User: The target is the phosphocarrier protein HPr from Spiroplasma: MASFKAVIADPVGMHARPAALIVGEAGKYQSDITIFSGGKTGNLKSIMTIIALGIHQGAKVEIVASGADEESAIAGIEKVMKDNKVI

The starting antibody Fv, numbered sequentially along each chain, is: VH: QVQLVQSGAEVKKPGSSVKVSCKASGYTFTDYFISWVRQAPGQGLEYLGIILPEYDFTNYNEKFKGRVTITADKSTSTAYMELSSLRSEDTAVYYCARIDGDFSSGNKVKGVWGQGTMVTVSS VL: DVVMTQSPLSLPVTLGQPASISCRSSQSFEGETFGDLLYWFQQRPGQSPRRLIYKISTLDSGVPDRFSGSGSGTDFTLKISRVEAEDVGVYYCMQIVDDTLTFGQGTKLEIK

This is the structural model for those sequences.
């Protein structure tokens, strides 16, 4: 199991654009990938779930991957989020 | 007024394809999912797939095994659903809908359905 | 695969009386975001479906307050406190799970 924690920096939060980028990256991996925010949990491979979480700027999130490629998944997702200033 | 206006009824032969259009107006087309749902005569509602037009993000019902293709044209605010290799069982009213889109705690968004497009598949 | 089961499938009701429609999911998503993505739709004869309720209990704009939704886990309910003639039609529950929309089989409400 691999994970990282972050704070959302995007001024609009996890709306359609950042959600699409993150879900697209998560879909590259075989691992199960979960996001935790605000006492709720969601599948990071489901864009409707991510948008429904209502994650705003300043929200604390934790992303957890479990599977054979879990380390690559966490690294890839964290990089996409940083490169696009989501975090 | 938020509206989804669909193309007119079609009569098709088995083995052919149909492409139904869904023109959106009254809202920012690229920000919301469009869902496609069908209803065979006297039957319930059946999910076909969704699209998020900004990124052409799609998801499909596995039952259709690649027979369904959903696309969007952002310049005309129009979504399309194409169903190939038509069978008599595909005879149905096909709907597009904006079913879910209320993610913002301060902005509630009304659900909107198109008027439906009857597709009849017969020899 | 998630299955949504409605009960009853046919609901004859006397005008002015209450009505209740049950929707059961084959899986509980309580504690997950999917757990509250439960919707109710009304389809009047010859018309397109209309969203009545989203997120289990929130009425859509323009829906009369005689409609209410409740439930959690696997069990969800749509109630009409006093049935009116305009309420005739078929009612569907629907749950969103991982970008998939799963509908119940529908409940036909009729005035007897």

Expert: Every structure and outcome here is a computed prediction, and no binding has been measured.

User: Is light-chain I96W predicted to favour binding or disfavour it?

Expert: It is predicted to disfavour it. I96, in CDR-L3, rests against target M48. With tryptophan the complex has no reliable pose, so the new contacts are unknown, though the ring may be too bulky here.

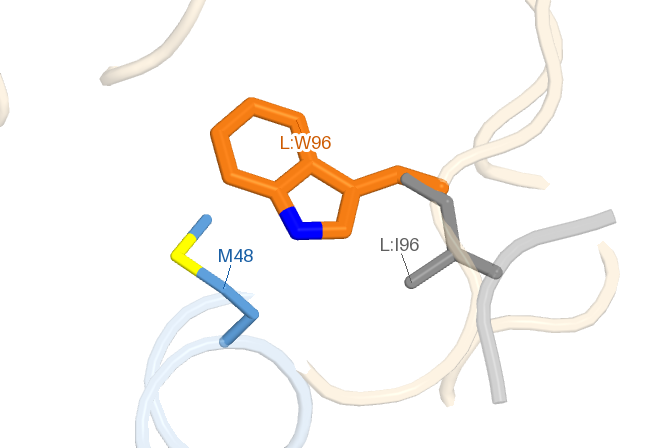
Light-chain I96W beside target M48, with the old side chain gray, the new one orange and the target blue. Only one of the repeated predictions is pictured each time, with dashes for its possible hydrogen bonds; the discussion ignores those that don't recur across predictions.

User: Describe the change in predicted affinity from light-chain D99Q.

Expert: Predicted affinity falls. This CDR-L3 aspartate touches target S46 and M48, and hydrogen-bonds to S46 and the backbone of I47 and M48. A helix begins there, and its exposed amides probably suit a short, negative side chain. Glutamine is longer and neutral, and the variant cannot be placed with confidence.

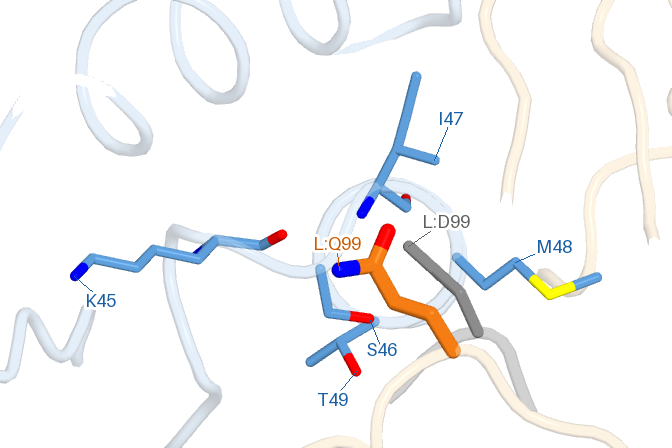
Light-chain D99Q laid onto the parent's pose, near target S46, I47 and M48.

User: Does light-chain D99M do anything to modelled binding at all?

Expert: Yes, it greatly weakens modelled binding. No dependable pose emerges, plausibly because methionine cannot replace the aspartate's hydrogen bonds.

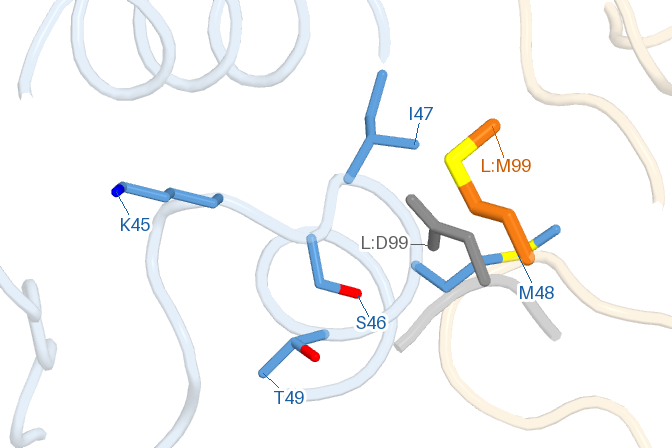
Light-chain D99M with target residues K45 to T49.

User: Up, down, or flat: expected binding after light-chain D99I?

Expert: Expected binding is far down. The pose is again uncertain, but branched, nonpolar isoleucine offers the target's backbone amides no partner.

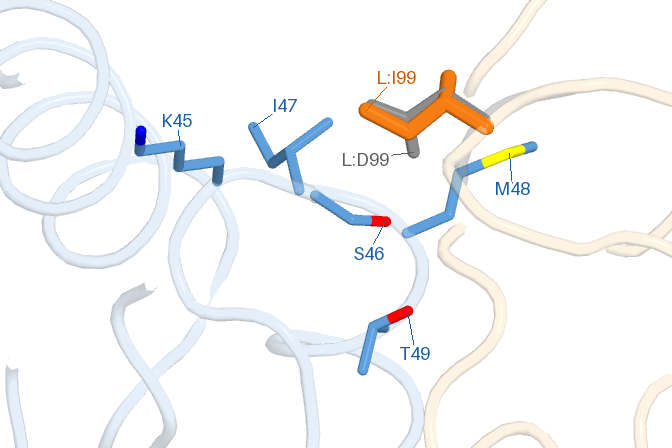
Light-chain D99I laid onto the parent's pose, beside target K45 to T49.

User: Does heavy-chain F103Y weaken the predicted interaction?

Expert: No, the predicted interaction is essentially unaffected. F103, in CDR-H3, lies against target I51 and A52, while tyrosine keeps only I51. The added hydroxyl brings no evident benefit, so F103 stays.

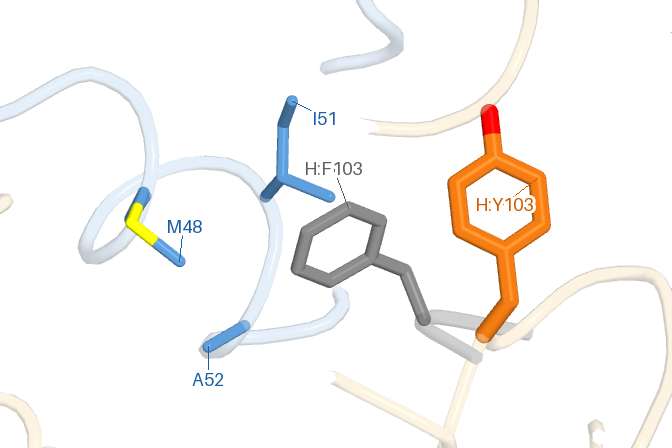
Heavy-chain F103Y near target M48, I51 and A52.

User: Does heavy-chain F103L improve computed binding, or is it a liability?

Expert: Neither; it is computed to be neutral. Leucine touches target M48 as well as I51 and A52, suggesting that an aromatic ring is dispensable here. The starting design remains the parent sequence.

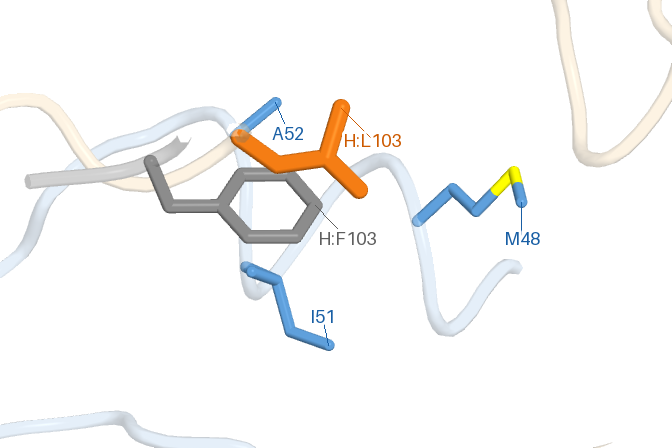
Heavy-chain F103L with target M48, I51 and A52.

User: Do the predictions favour or disfavour heavy-chain G101V?

Expert: They favour it, and it joins the parent sequence. The CDR-H3 glycine makes no consistent target contact, whereas valine meets target M48 and I51, probably filling space over this hydrophobic helix. Light-chain G31 also gains a backbone hydrogen bond with target T41, although heavy-chain F103 loses target I51 and light-chain T33 loses target T49.

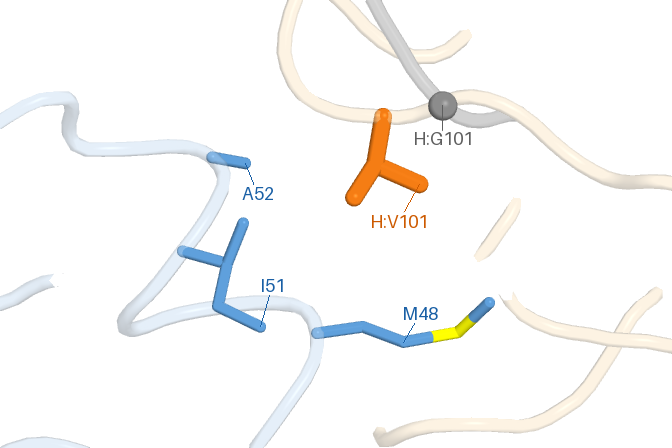
Heavy-chain G101V near target M48, I51 and A52, with the old binder laid onto the new pose.

User: How does predicted affinity change with light-chain T33V?

Expert: Predicted affinity rises, and the mutation is carried forward. In CDR-L1, both residues pair backbone to backbone with target T41 and touch target A52 and L53. Valine gives up threonine's additional hydrogen bond to the T41 backbone but picks up target T49. A methyl in place of the hydroxyl seems to suit this largely nonpolar patch.

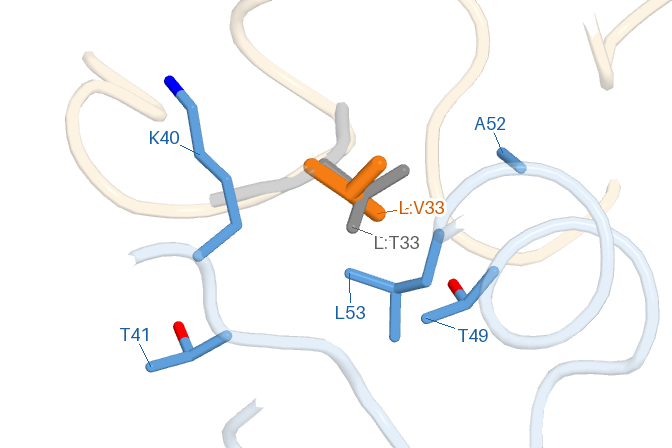
Light-chain T33V among target T41, T49, A52 and L53.

User: Does light-chain D99N have any effect on predicted binding?

Expert: Yes, it weakens predicted binding. Asparagine keeps hydrogen bonds to target S46 and the M48 backbone, but loses the bond to I47 and the packing against S46 and M48. Heavy-chain F57 and I99 also lose target V23 and M48, respectively. Since the shape hardly changes, the carboxylate itself appears to matter, which fits every replacement tried here.

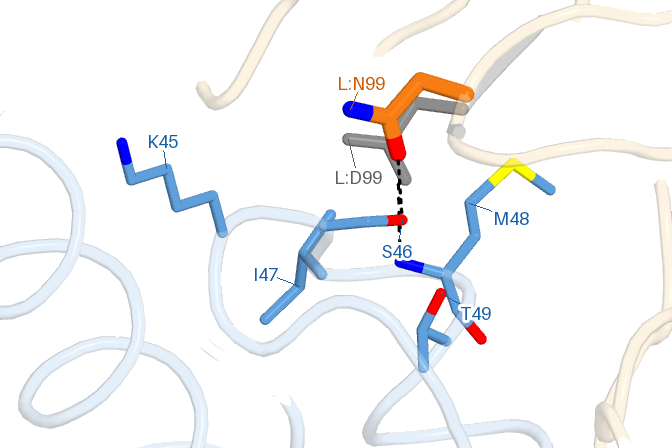
Light-chain D99N beside target S46, I47 and M48.

User: Is modelled binding up, down, or flat after light-chain F34S?

Expert: Modelled binding is up, and S34 enters the parent sequence. The CDR-L1 phenylalanine leans on target T49, which serine only grazes. The contacts do not explain this gain.

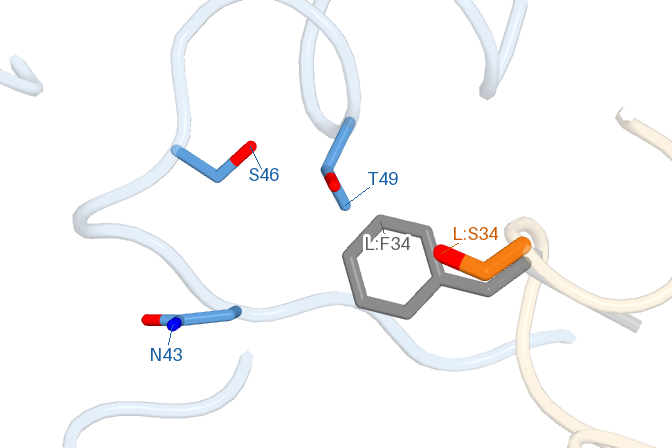
Light-chain F34S near target N43, S46 and T49.

User: Does heavy-chain F57L weaken the computed interaction?

Expert: No, the computed interaction is about the same. F57, in CDR-H2, contacts target V23 and I47, while leucine contacts A20 and I47. One hydrophobic contact seems to stand in for another, and F57 is retained.

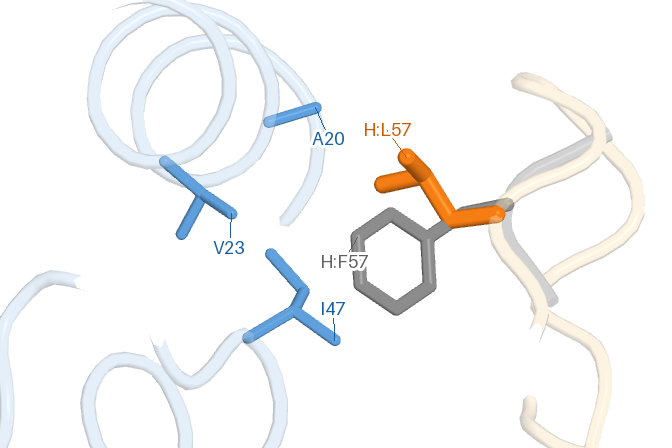
Heavy-chain F57L with target A20, V23 and I47.

User: Is heavy-chain Y55D expected to improve binding, or to be a liability?

Expert: Neither; it is expected to be neutral. The CDR-H2 tyrosine covers target R17 and A20, and aspartate keeps only A20. Meanwhile heavy-chain L52 gains target A16 and I47, and heavy-chain E54 reaches target R17, which may compensate. The parent sequence keeps Y55.

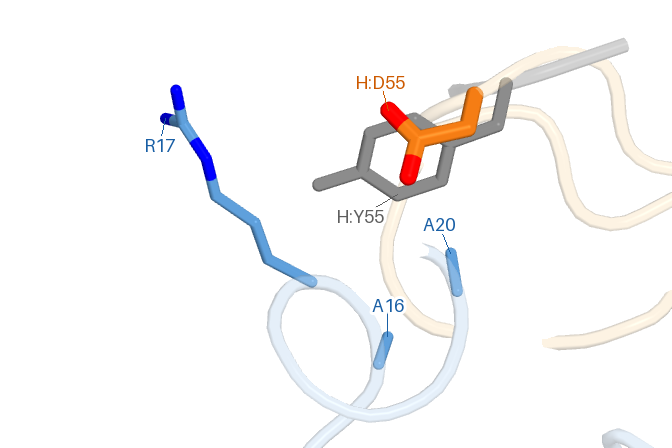
Heavy-chain Y55D beside target A16, R17 and A20.

User: Does heavy-chain F57W favour or disfavour predicted binding?

Expert: Neither, it seems from the prediction. Tryptophan touches target V23 and I47 just as phenylalanine does, and is not adopted. With leucine also tolerated, this position appears to accept hydrophobic side chains of varied size.

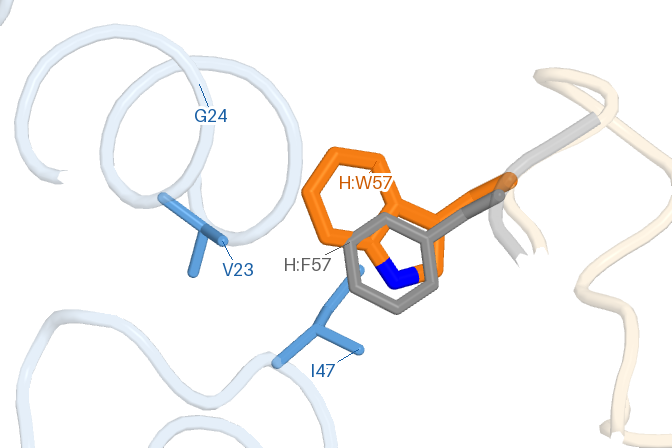
Heavy-chain F57W near target V23, G24 and I47.

User: Describe what light-chain D36L does to predicted affinity.

Expert: Predicted affinity holds steady. The CDR-L1 aspartate forms a salt bridge with target K40, and leucine packs against that lysine instead. The charge pair may be worth little more than the packing that replaces it. D36 stays.

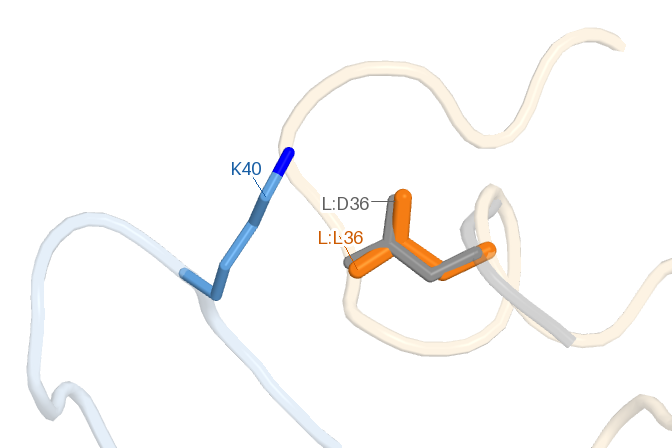
Light-chain D36L beside target K40.

User: Does light-chain V33F do anything to computed binding?

Expert: Yes, it weakens computed binding severely. Phenylalanine keeps the backbone bond with target T41 and the contact with L53, but trades T49 and A52 for K40. Heavy-chain V101 also loses target M48 and I51, and heavy-chain D102 loses I51. The ring is probably too large for the valine's niche and shifts CDR-H3 off the helix.

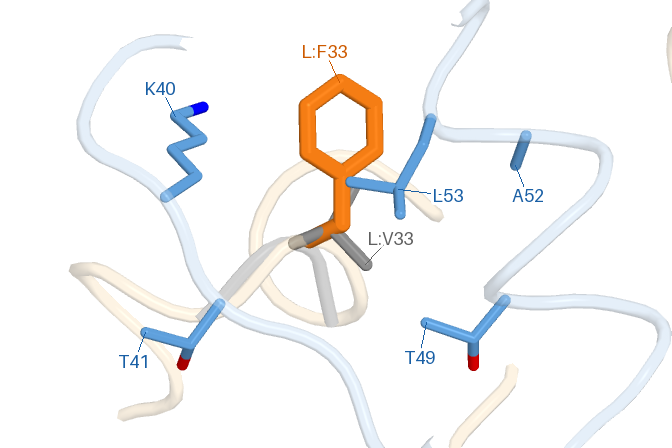
Light-chain V33F among target K40, T41, T49, A52 and L53.

User: Up, down, or flat: predicted binding after heavy-chain F33Y?

Expert: Predicted binding is down. F33, in CDR-H1, sits against target I47, M48 and I51. Tyrosine holds only M48, although heavy-chain L52 picks up target I47. The hydroxyl likely fits poorly against this nonpolar surface.

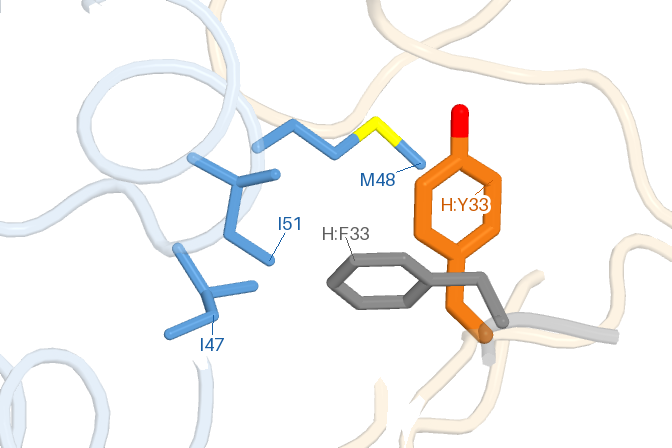
Heavy-chain F33Y with target I47, M48 and I51.

User: Which design is best overall?

Expert: The one with heavy-chain G101V + light-chain T33V + light-chain F34S. It is predicted to bind far better than the start, with a confidently modelled interface.

Its sequence is: VH: QVQLVQSGAEVKKPGSSVKVSCKASGYTFTDYFISWVRQAPGQGLEYLGIILPEYDFTNYNEKFKGRVTITADKSTSTAYMELSSLRSEDTAVYYCARIDVDFSSGNKVKGVWGQGTMVTVSS VL: DVVMTQSPLSLPVTLGQPASISCRSSQSFEGEVSGDLLYWFQQRPGQSPRRLIYKISTLDSGVPDRFSGSGSGTDFTLKISRVEAEDVGVYYCMQIVDDTLTFGQGTKLEIK

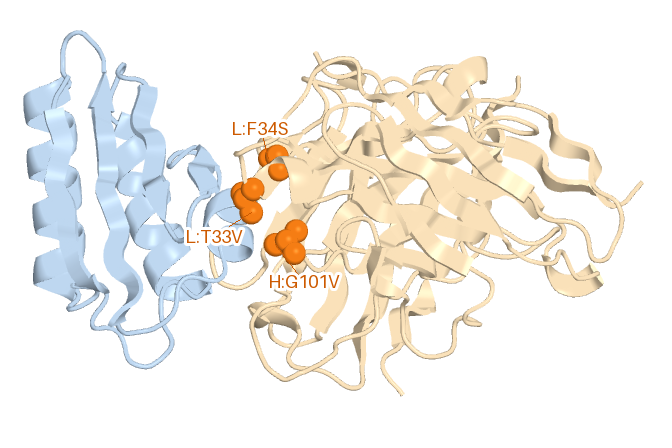
The whole final complex, with the target pale blue, the binder pale orange and the side chains that differ from the start as orange spheres.

User: What does this target want from a binder?

Expert: The predictions favour closely fitted hydrophobic cover for the target helix bearing I47, M48, I51, A52 and L53. Heavy-chain F33 and V101 and light-chain I96 surround target M48, while compact light-chain V33 meets target T49, A52 and L53. Polar anchors flank this patch: light-chain D99 supplies a carboxylate at the start of the helix, and the backbones of light-chain G31 and V33 pair with target T41. Serine is preferred to phenylalanine at light-chain 34, for unclear reasons.

Heavy-chain 55, 57 and 103 and light-chain 36 tolerate the replacements tried, without predicted gain. The predictions argue against replacing light-chain D99, putting large aromatic rings at light-chain 33 or 96, and adding a hydroxyl to heavy-chain F33.